# Mutating a nanobody against adenosylcobinamide kinase

The only tryptophan in this adenosylcobinamide kinase from Bacillota sits on a helix at the nanobody's modelled binding site, among charged side chains and a glycine-rich loop. All structures and binding outcomes here come from computation, and none was measured.

Target: MRFVIGGADSGKRDFVRENYGIDEILMADYDSVLTAKAVYGFHIFIKKLMADGKDIVAVIDEISEENHDITIISTEIGYGVVPMDKGDREWRETVGRTCCYIAKKADEVVRVVCGVGNRIK

Starting nanobody: QVQLQESGGGLVQAGGSLRLSCAASGRDIEIVYSGWFRQAPGKEREFVAAIDWVKGTTNYADSVKGRFTISRDNAKNTVYLQMNSLKPEDTAVYYCAADMSGRGTELADYWGQGTQVTVSS

In silico complex, binder last:
């Protein structure tokens, strides 16, 4: 499992296409996370899992087991801005915890800054 | 990268209706929140409406509650503003905003060029 992170608009999908040769990168959803070579928008998928009342750890474990070679692309959620909604604070915190969990399970973790990948695991 | 294009503005008589559209185009579209803002001549830009793309929950300025409805079409990357029972004080340039970072529409990453709405008495 490979984990690719970076800010919004950092060039994460282009980095994955160019450096790993993955042509098709699907929006993360219940089906795509189990079948695709790569998914994007995983931070949005986490928001969907929260809204649906899913056990996020169990979903990550299922992804790791059923789609072992997946590349997961997620946007880093910003700091220093007071959330407009308490649900958004919970989502931001949950993304942070979930990303830590994925990073522990992943074989490789890359952070993309201005289109440049920096392997941090 | 991401571009927003508003459409559907124009001249309408008081009591009439208009529907604004805001289409997102480009690469790496990961919209979390969309919103509409407006600016009348000589006034500050003001909030009109916002939508959470995942939950579908909406927020409105008090001045438009019950008259305006925000909606989205995930498949088209498009947000709509249905404006009913229009008043001359609704005359403004209407801007759409897209937030991809989860910071809220007031700190949105992308803004459209605006579309003029003119309500004649």
């Amino acid at each position: 499992m490979r984990f690719v992170i970076g800010g919004a608009d950092s060039g994460k999908r282009d980095f994955v296409r160019e450096n790993y040769g993955i042509d098709e990168i699907l929006m993360a959803d219940y089906d795509s996370v189990l079948t695709a070579k790569a998914v994007y928008g995983f931070h949005i998928f986490i928001k969907k899992l929260m809204a649906d009342g899913k056990d996020i750890v169990a979903v990550i474990d299922e992804i790791s087991e059923e789609n072992h070679d997946i590349t997961i692309i997620s946007t880093e959620i910003g700091y220093g801005v007071v959330p407009m909604d308490k649900g958004d604070r919970e989502w931001r915190e949950t993304v942070g915890r979930t990303c830590c969990y994925i990073a522990k399970k992943a074989d490789e973790v890359v952070r993309v800054v201005c289109g440049v990948g920096n392997r941090i695991k | 990268q991401v571009q927003l294009q508003e459409s559907g503005g124009g001249l309408v008589q008081a009591g009439g209706s208009l529907r604004l559209s805001c289409a997102a185009s480009g690469r790496d579209i990961e919209i979390v929140y969309s919103g509409w803002f407006r600016q009348a001549p000589g006034k500050e830009r003001e909030f009109v409406a916002a939508i959470d793309w995942v939950k579908g929950t909406t927020n409105y300025a008090d001045s438009v509650k019950g008259r305006f409805t925000i909606s989205r079409d995930n498949a088209k990357n498009t947000v709509y503003l249905q404006m009913n029972s229009l008043k001359p004080e609704d005359t403004a340039v209407y801007y759409c905003a897209a937030d991809m970072s989860g910071r809220g529409t007031e700190l949105a990453d992308y803004w459209g060029q605006g579309t003029q709405v003119t309500v004649s008495s």

Numbering is sequential along each chain, with no antibody scheme. Each candidate is built on and compared with the incumbent, the best design so far.

## I31D

With I31D in CDR1, predicted affinity falls sharply. Binder Ile31 only grazes target Ile44, yet the aspartate version cannot be placed reliably. So little contact hardly explains the result; the isoleucine may support the loop's shape.

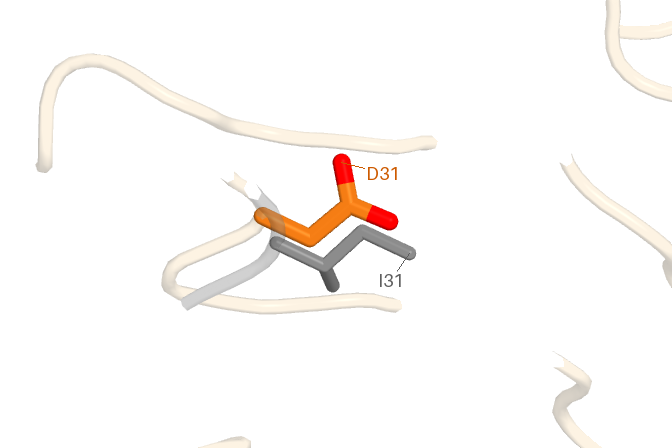
I31D, with no target residue near enough to draw; close-ups show old side chains in gray, new ones in orange and target residues in blue. Here and below, any dashes link polar atoms that lie close in one sampled model; a bond that most other predictions lack is treated as absent in the text.

## E30S

E30S ranks lower. Binder Glu30, in CDR1, lies against target Tyr40 and His43 and hydrogen-bonds to Thr75 and the Gly41 backbone. Serine is probably too short to reach these partners, though its pose is uncertain.

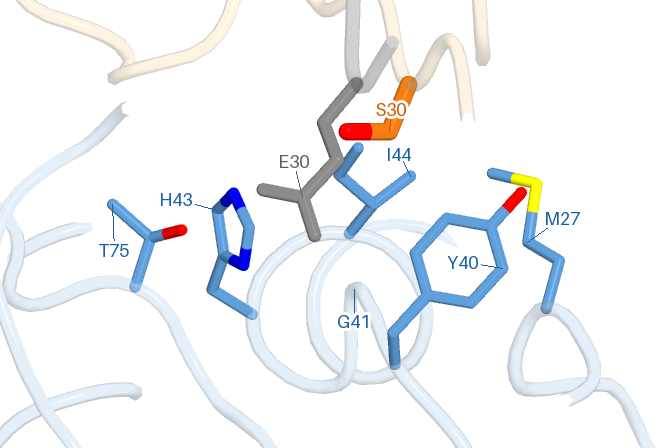
E30S with target Tyr40, Gly41, His43 and Thr75.

## D28Y

Predicted binding is improved by D28Y in CDR1. The aspartate forms a salt bridge with target Arg13 but sits near the like-charged Asp9. Tyrosine packs against target Arg13, Ile25 and Tyr40 and hydrogen-bonds to Arg17, while binder Glu30 takes up a salt bridge to Arg13. Broader packing with less repulsion plausibly explains the gain, and this candidate becomes the incumbent.

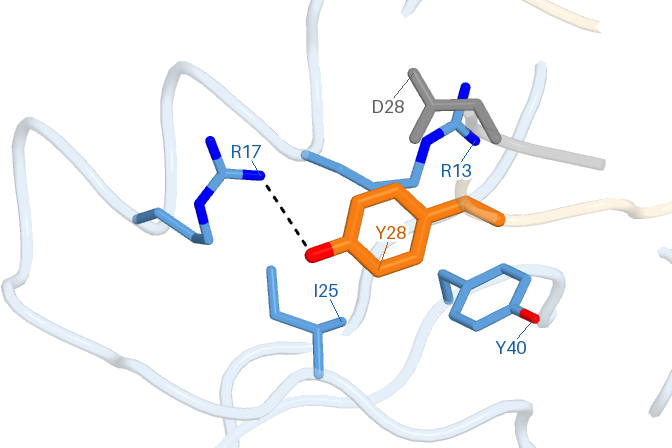
D28Y with target Arg13, Arg17, Ile25 and Tyr40.

## V54R

V54R ranks far lower. Binder Val54, in CDR2, rests against target Lys47 and Lys48, whose hydrocarbon stems suit a small nonpolar neighbor. Arginine likely brings too much bulk, as well as positive charge, but there is no trustworthy pose to confirm this.

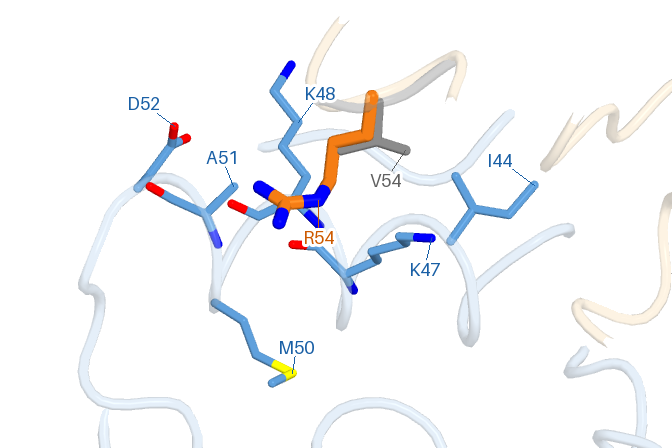
V54R laid onto the earlier design's pose, with target Ile44, Lys47, Lys48 and Ala51.

## A50L/R103L

Predicted affinity is lower for A50L/R103L. In CDR2, leucine touches target Met84 just as alanine does. In CDR3, Arg103 contacts target Gly78 and Gly80, whereas leucine keeps only Gly80. Hydrogen bonds from binder Glu30 to target His43 and binder Tyr33 to target Lys47 also go, although Glu30 regains its bond to the target's Gly41 backbone. This candidate cannot separate the two mutations.

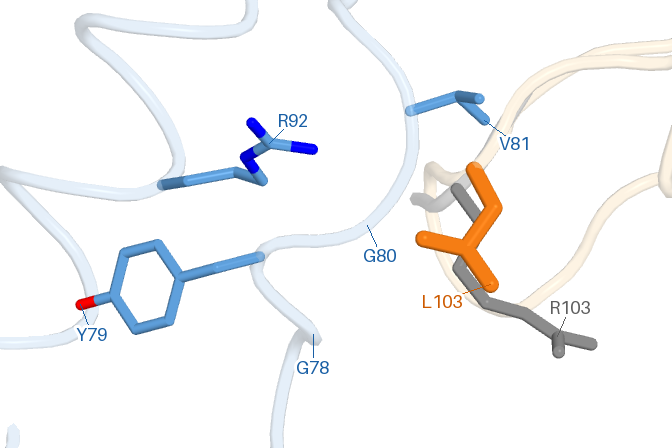
R103L with target Gly78, Gly80 and Val81.

## T105V/Y110L

T105V/Y110L, both in CDR3, ranks higher and is carried forward. Binder position 105 has no lasting target contact before or after, and Leu110 gives up the tyrosine's hydrogen bond to target Asp9. Elsewhere, binder Met100 gains contact with target Ala8, while binder Glu30 loses touch with target His43. These contacts offer no clear explanation, and neither mutation can be credited alone.

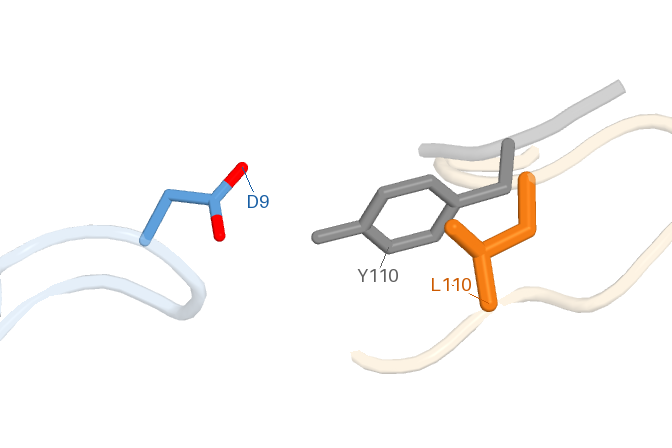
Y110L with target Asp9.

## I31V

Predicted binding is reduced with I31V. Both side chains merely brush target Ile44, but the backbone hydrogen bond between binder Ser101 and target Gly78 disappears. Together with the aspartate result, this suggests that isoleucine acts indirectly, perhaps by bracing the binding loops.

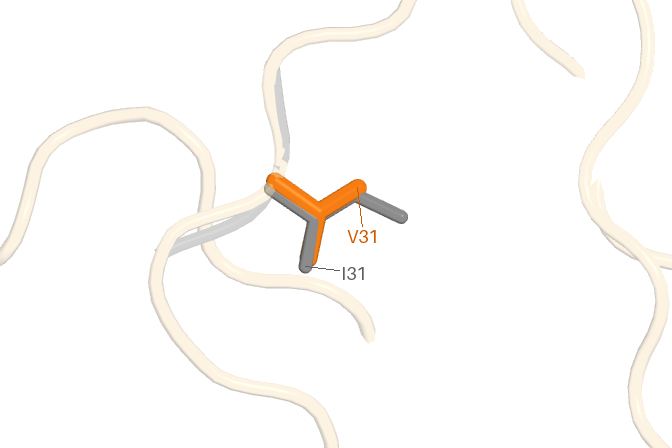
I31V, with no target residue close enough to appear.

## Y33Q

Y33Q lowers predicted affinity. In CDR1, binder Tyr33 hydrogen-bonds to target Lys47 and Asp88 and packs against Met84 and Asp88. Glutamine retains only the bond to Asp88. Binder Lys55 also loses its salt bridge to that aspartate, and binder Ser101 its bond to target Gly78. A polar tip apparently cannot replace the ring.

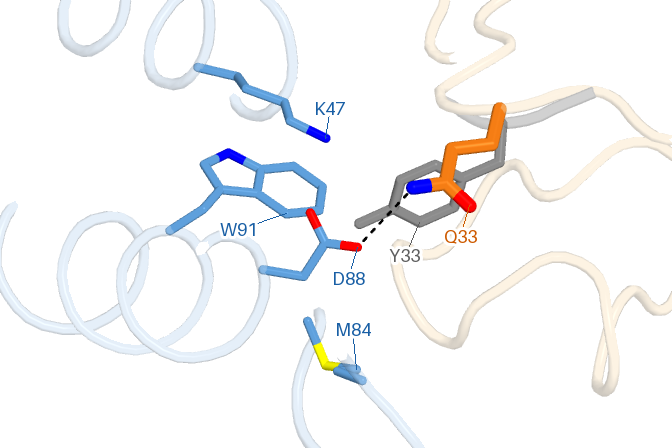
Y33Q with target Lys47, Met84, Asp88 and Trp91.

## I29L/Y33L

For I29L/Y33L, predicted affinity is much lower. Binder Ile29, in CDR1, makes a backbone hydrogen bond to target Tyr40, whereas Leu29 only skims Met27 and Tyr40. Leu33 has no polar tip and holds none of the tyrosine's contacts. Either mutation, or both, could be responsible.

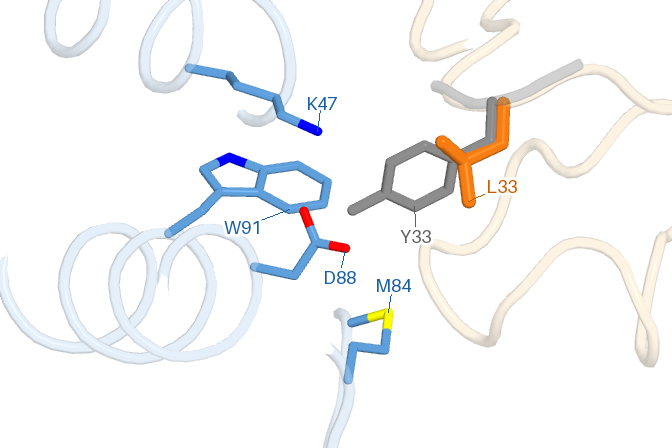
Y33L with target Lys47, Met84, Asp88 and Trp91.

## I29F

I29F ranks lower. Like leucine, phenylalanine loses the backbone bond to target Tyr40 and makes only glancing contact with Met27 and Tyr40. Since both are hydrophobic, shape seems to matter: isoleucine's branch near the backbone may hold the binder's main chain in place.

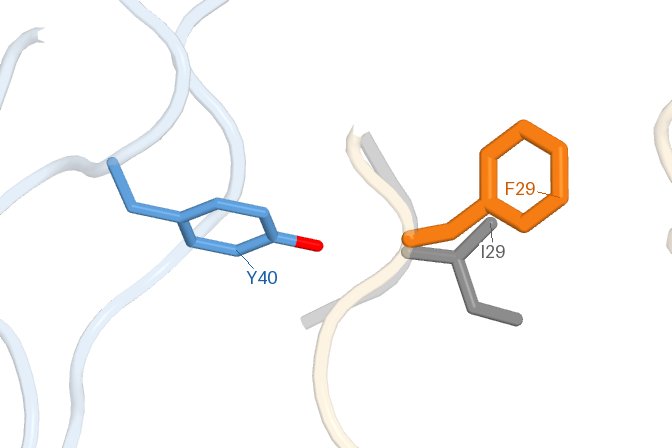
I29F with target Tyr40.

## Y28D

Predicted affinity drops steeply with Y28D, which restores the starting residue. Aspartate regains its salt bridge to target Arg13 and its unfavorable neighbor, Asp9, but lacks the ring's contacts with Arg17, Ile25 and Tyr40. Binder Glu30 loses its own bridge to Arg13, and a restored one between binder Arg27 and target Asp14 does not compensate. This patch appears to prefer an aromatic surface to another charge.

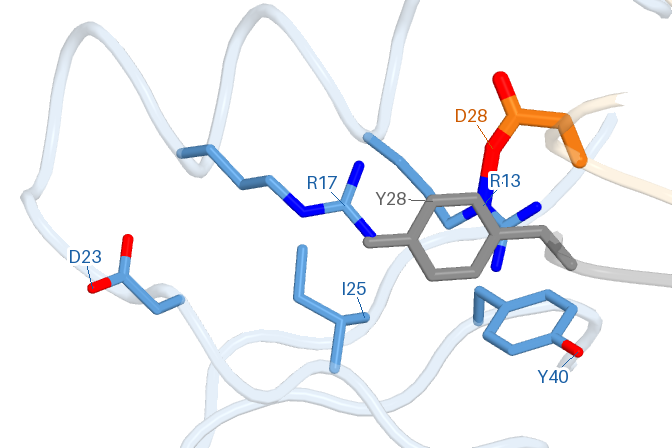
Y28D with target Arg13, Arg17, Ile25 and Tyr40.

## D52N

D52N greatly reduces predicted binding. Binder Asp52, in CDR2, forms a salt bridge with target Lys47 despite lying near target Asp88. Asparagine is similar in size but neutral, and the complex has no dependable pose. The likely lesson is that attraction to the lysine outweighs the nearby repulsion.

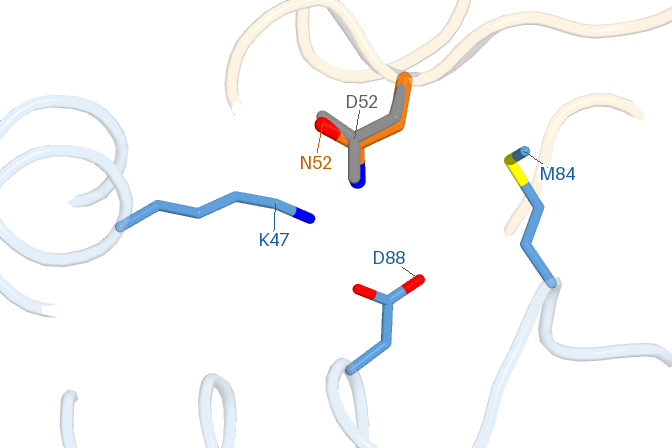
D52N laid onto the earlier design's pose, with target Lys47, Met84 and Asp88.

## E30N/V54W

E30N/V54W ranks far lower. Asparagine lacks the length and charge with which binder Glu30 reaches target Arg13, Tyr40 and Thr75. Tryptophan puts a large ring where binder Val54 meets target Lys47 and Lys48. Both fit the earlier losses at these positions, but the pose is unreliable and their effects cannot be separated.

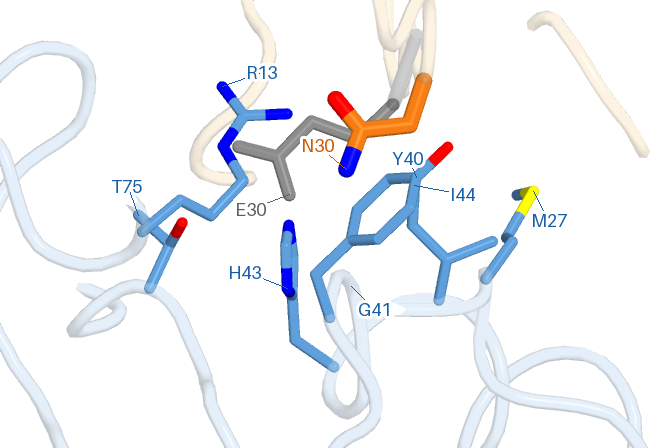
E30N with target Arg13, Tyr40, His43 and Thr75.

## R103L

On its own, R103L makes predicted affinity fall. Binder Arg103 lies against target Gly78, while leucine only grazes Val81, and the backbone bond from binder Ser101 to Gly78 is lost. The longer side chain may help seat CDR3 on this loop. This could also account for part of the loss with A50L/R103L.

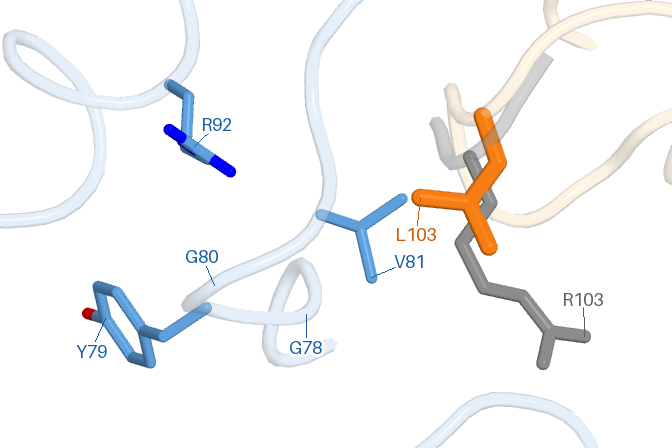
R103L with target Gly78, Gly80 and Val81.

## I29N/Y33N

Predicted binding is strongly reduced for I29N/Y33N. It replaces both the isoleucine whose backbone bonds to target Tyr40 and the tyrosine linking target Lys47, Met84 and Asp88. Small amides probably reproduce neither shape, but no convincing pose emerges, and the loss cannot be assigned to either mutation.

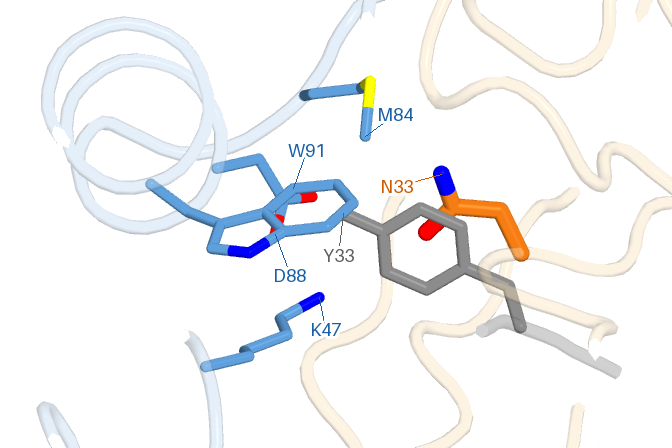
Y33N with target Lys47, Met84, Asp88 and Trp91.

## M100G

Predicted affinity rises with M100G in CDR3, and the mutation is kept. Methionine touches target Ala8, whereas glycine makes a backbone hydrogen bond to target His43. Binder Glu30 gains packing against target Gly41 and His43, and binder Tyr33 against target Trp91. Removing the side chain may give the loops the room or flexibility to settle closer.

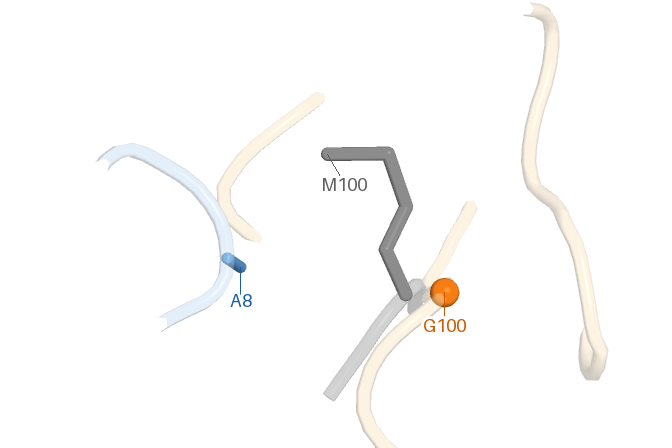
M100G with target Ala8.

## The resulting design

The best design overall carries D28Y/M100G/T105V/Y110L. Its predicted affinity is far higher than the starting nanobody's, and its interface is modelled with confidence.

Final nanobody: QVQLQESGGGLVQAGGSLRLSCAASGRYIEIVYSGWFRQAPGKEREFVAAIDWVKGTTNYADSVKGRFTISRDNAKNTVYLQMNSLKPEDTAVYYCAADGSGRGVELADLWGQGTQVTVSS

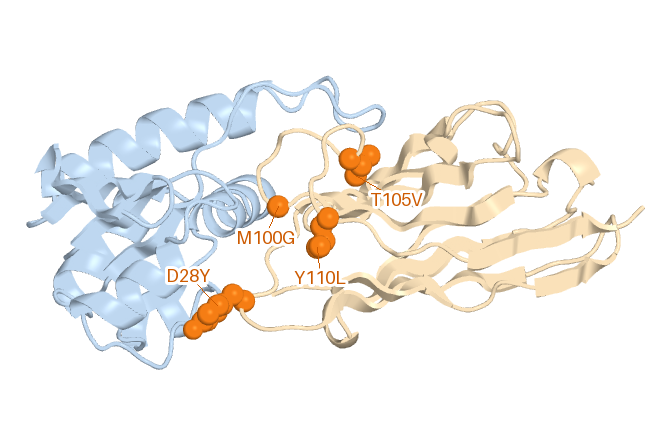
The whole final complex, with the target pale blue, the binder pale orange and side chains that differ from the start as orange spheres.

## What the predictions favor

CDR1 carries much of the interface. The predictions favor tyrosine at binder position 28, against target Arg13, Ile25 and Tyr40, and isoleucine at 29, where the backbone bonds to Tyr40. Position 30 suits glutamate, long and charged enough to link target Arg13, His43 and Thr75. Isoleucine is preferred at 31 despite minimal contact. At 33, tyrosine offers a hydroxyl for target Lys47 and Asp88 and a ring for Met84 and Trp91. Binder Val32 also packs against that tryptophan, but is untested.

In CDR2, the predictions favor a negative charge at 52 for target Lys47 and a compact nonpolar residue at 54. In CDR3, they favor glycine at 100 and arginine over leucine at 103, with Val105 and Leu110 supported only as a pair.

Avoid aspartate at binder position 28, shorter neutral residues at 30, loss of the ring at 33, loss of the charge at 52 and bulk at 54. Even conservative swaps at 29 and 31 are predicted to weaken binding.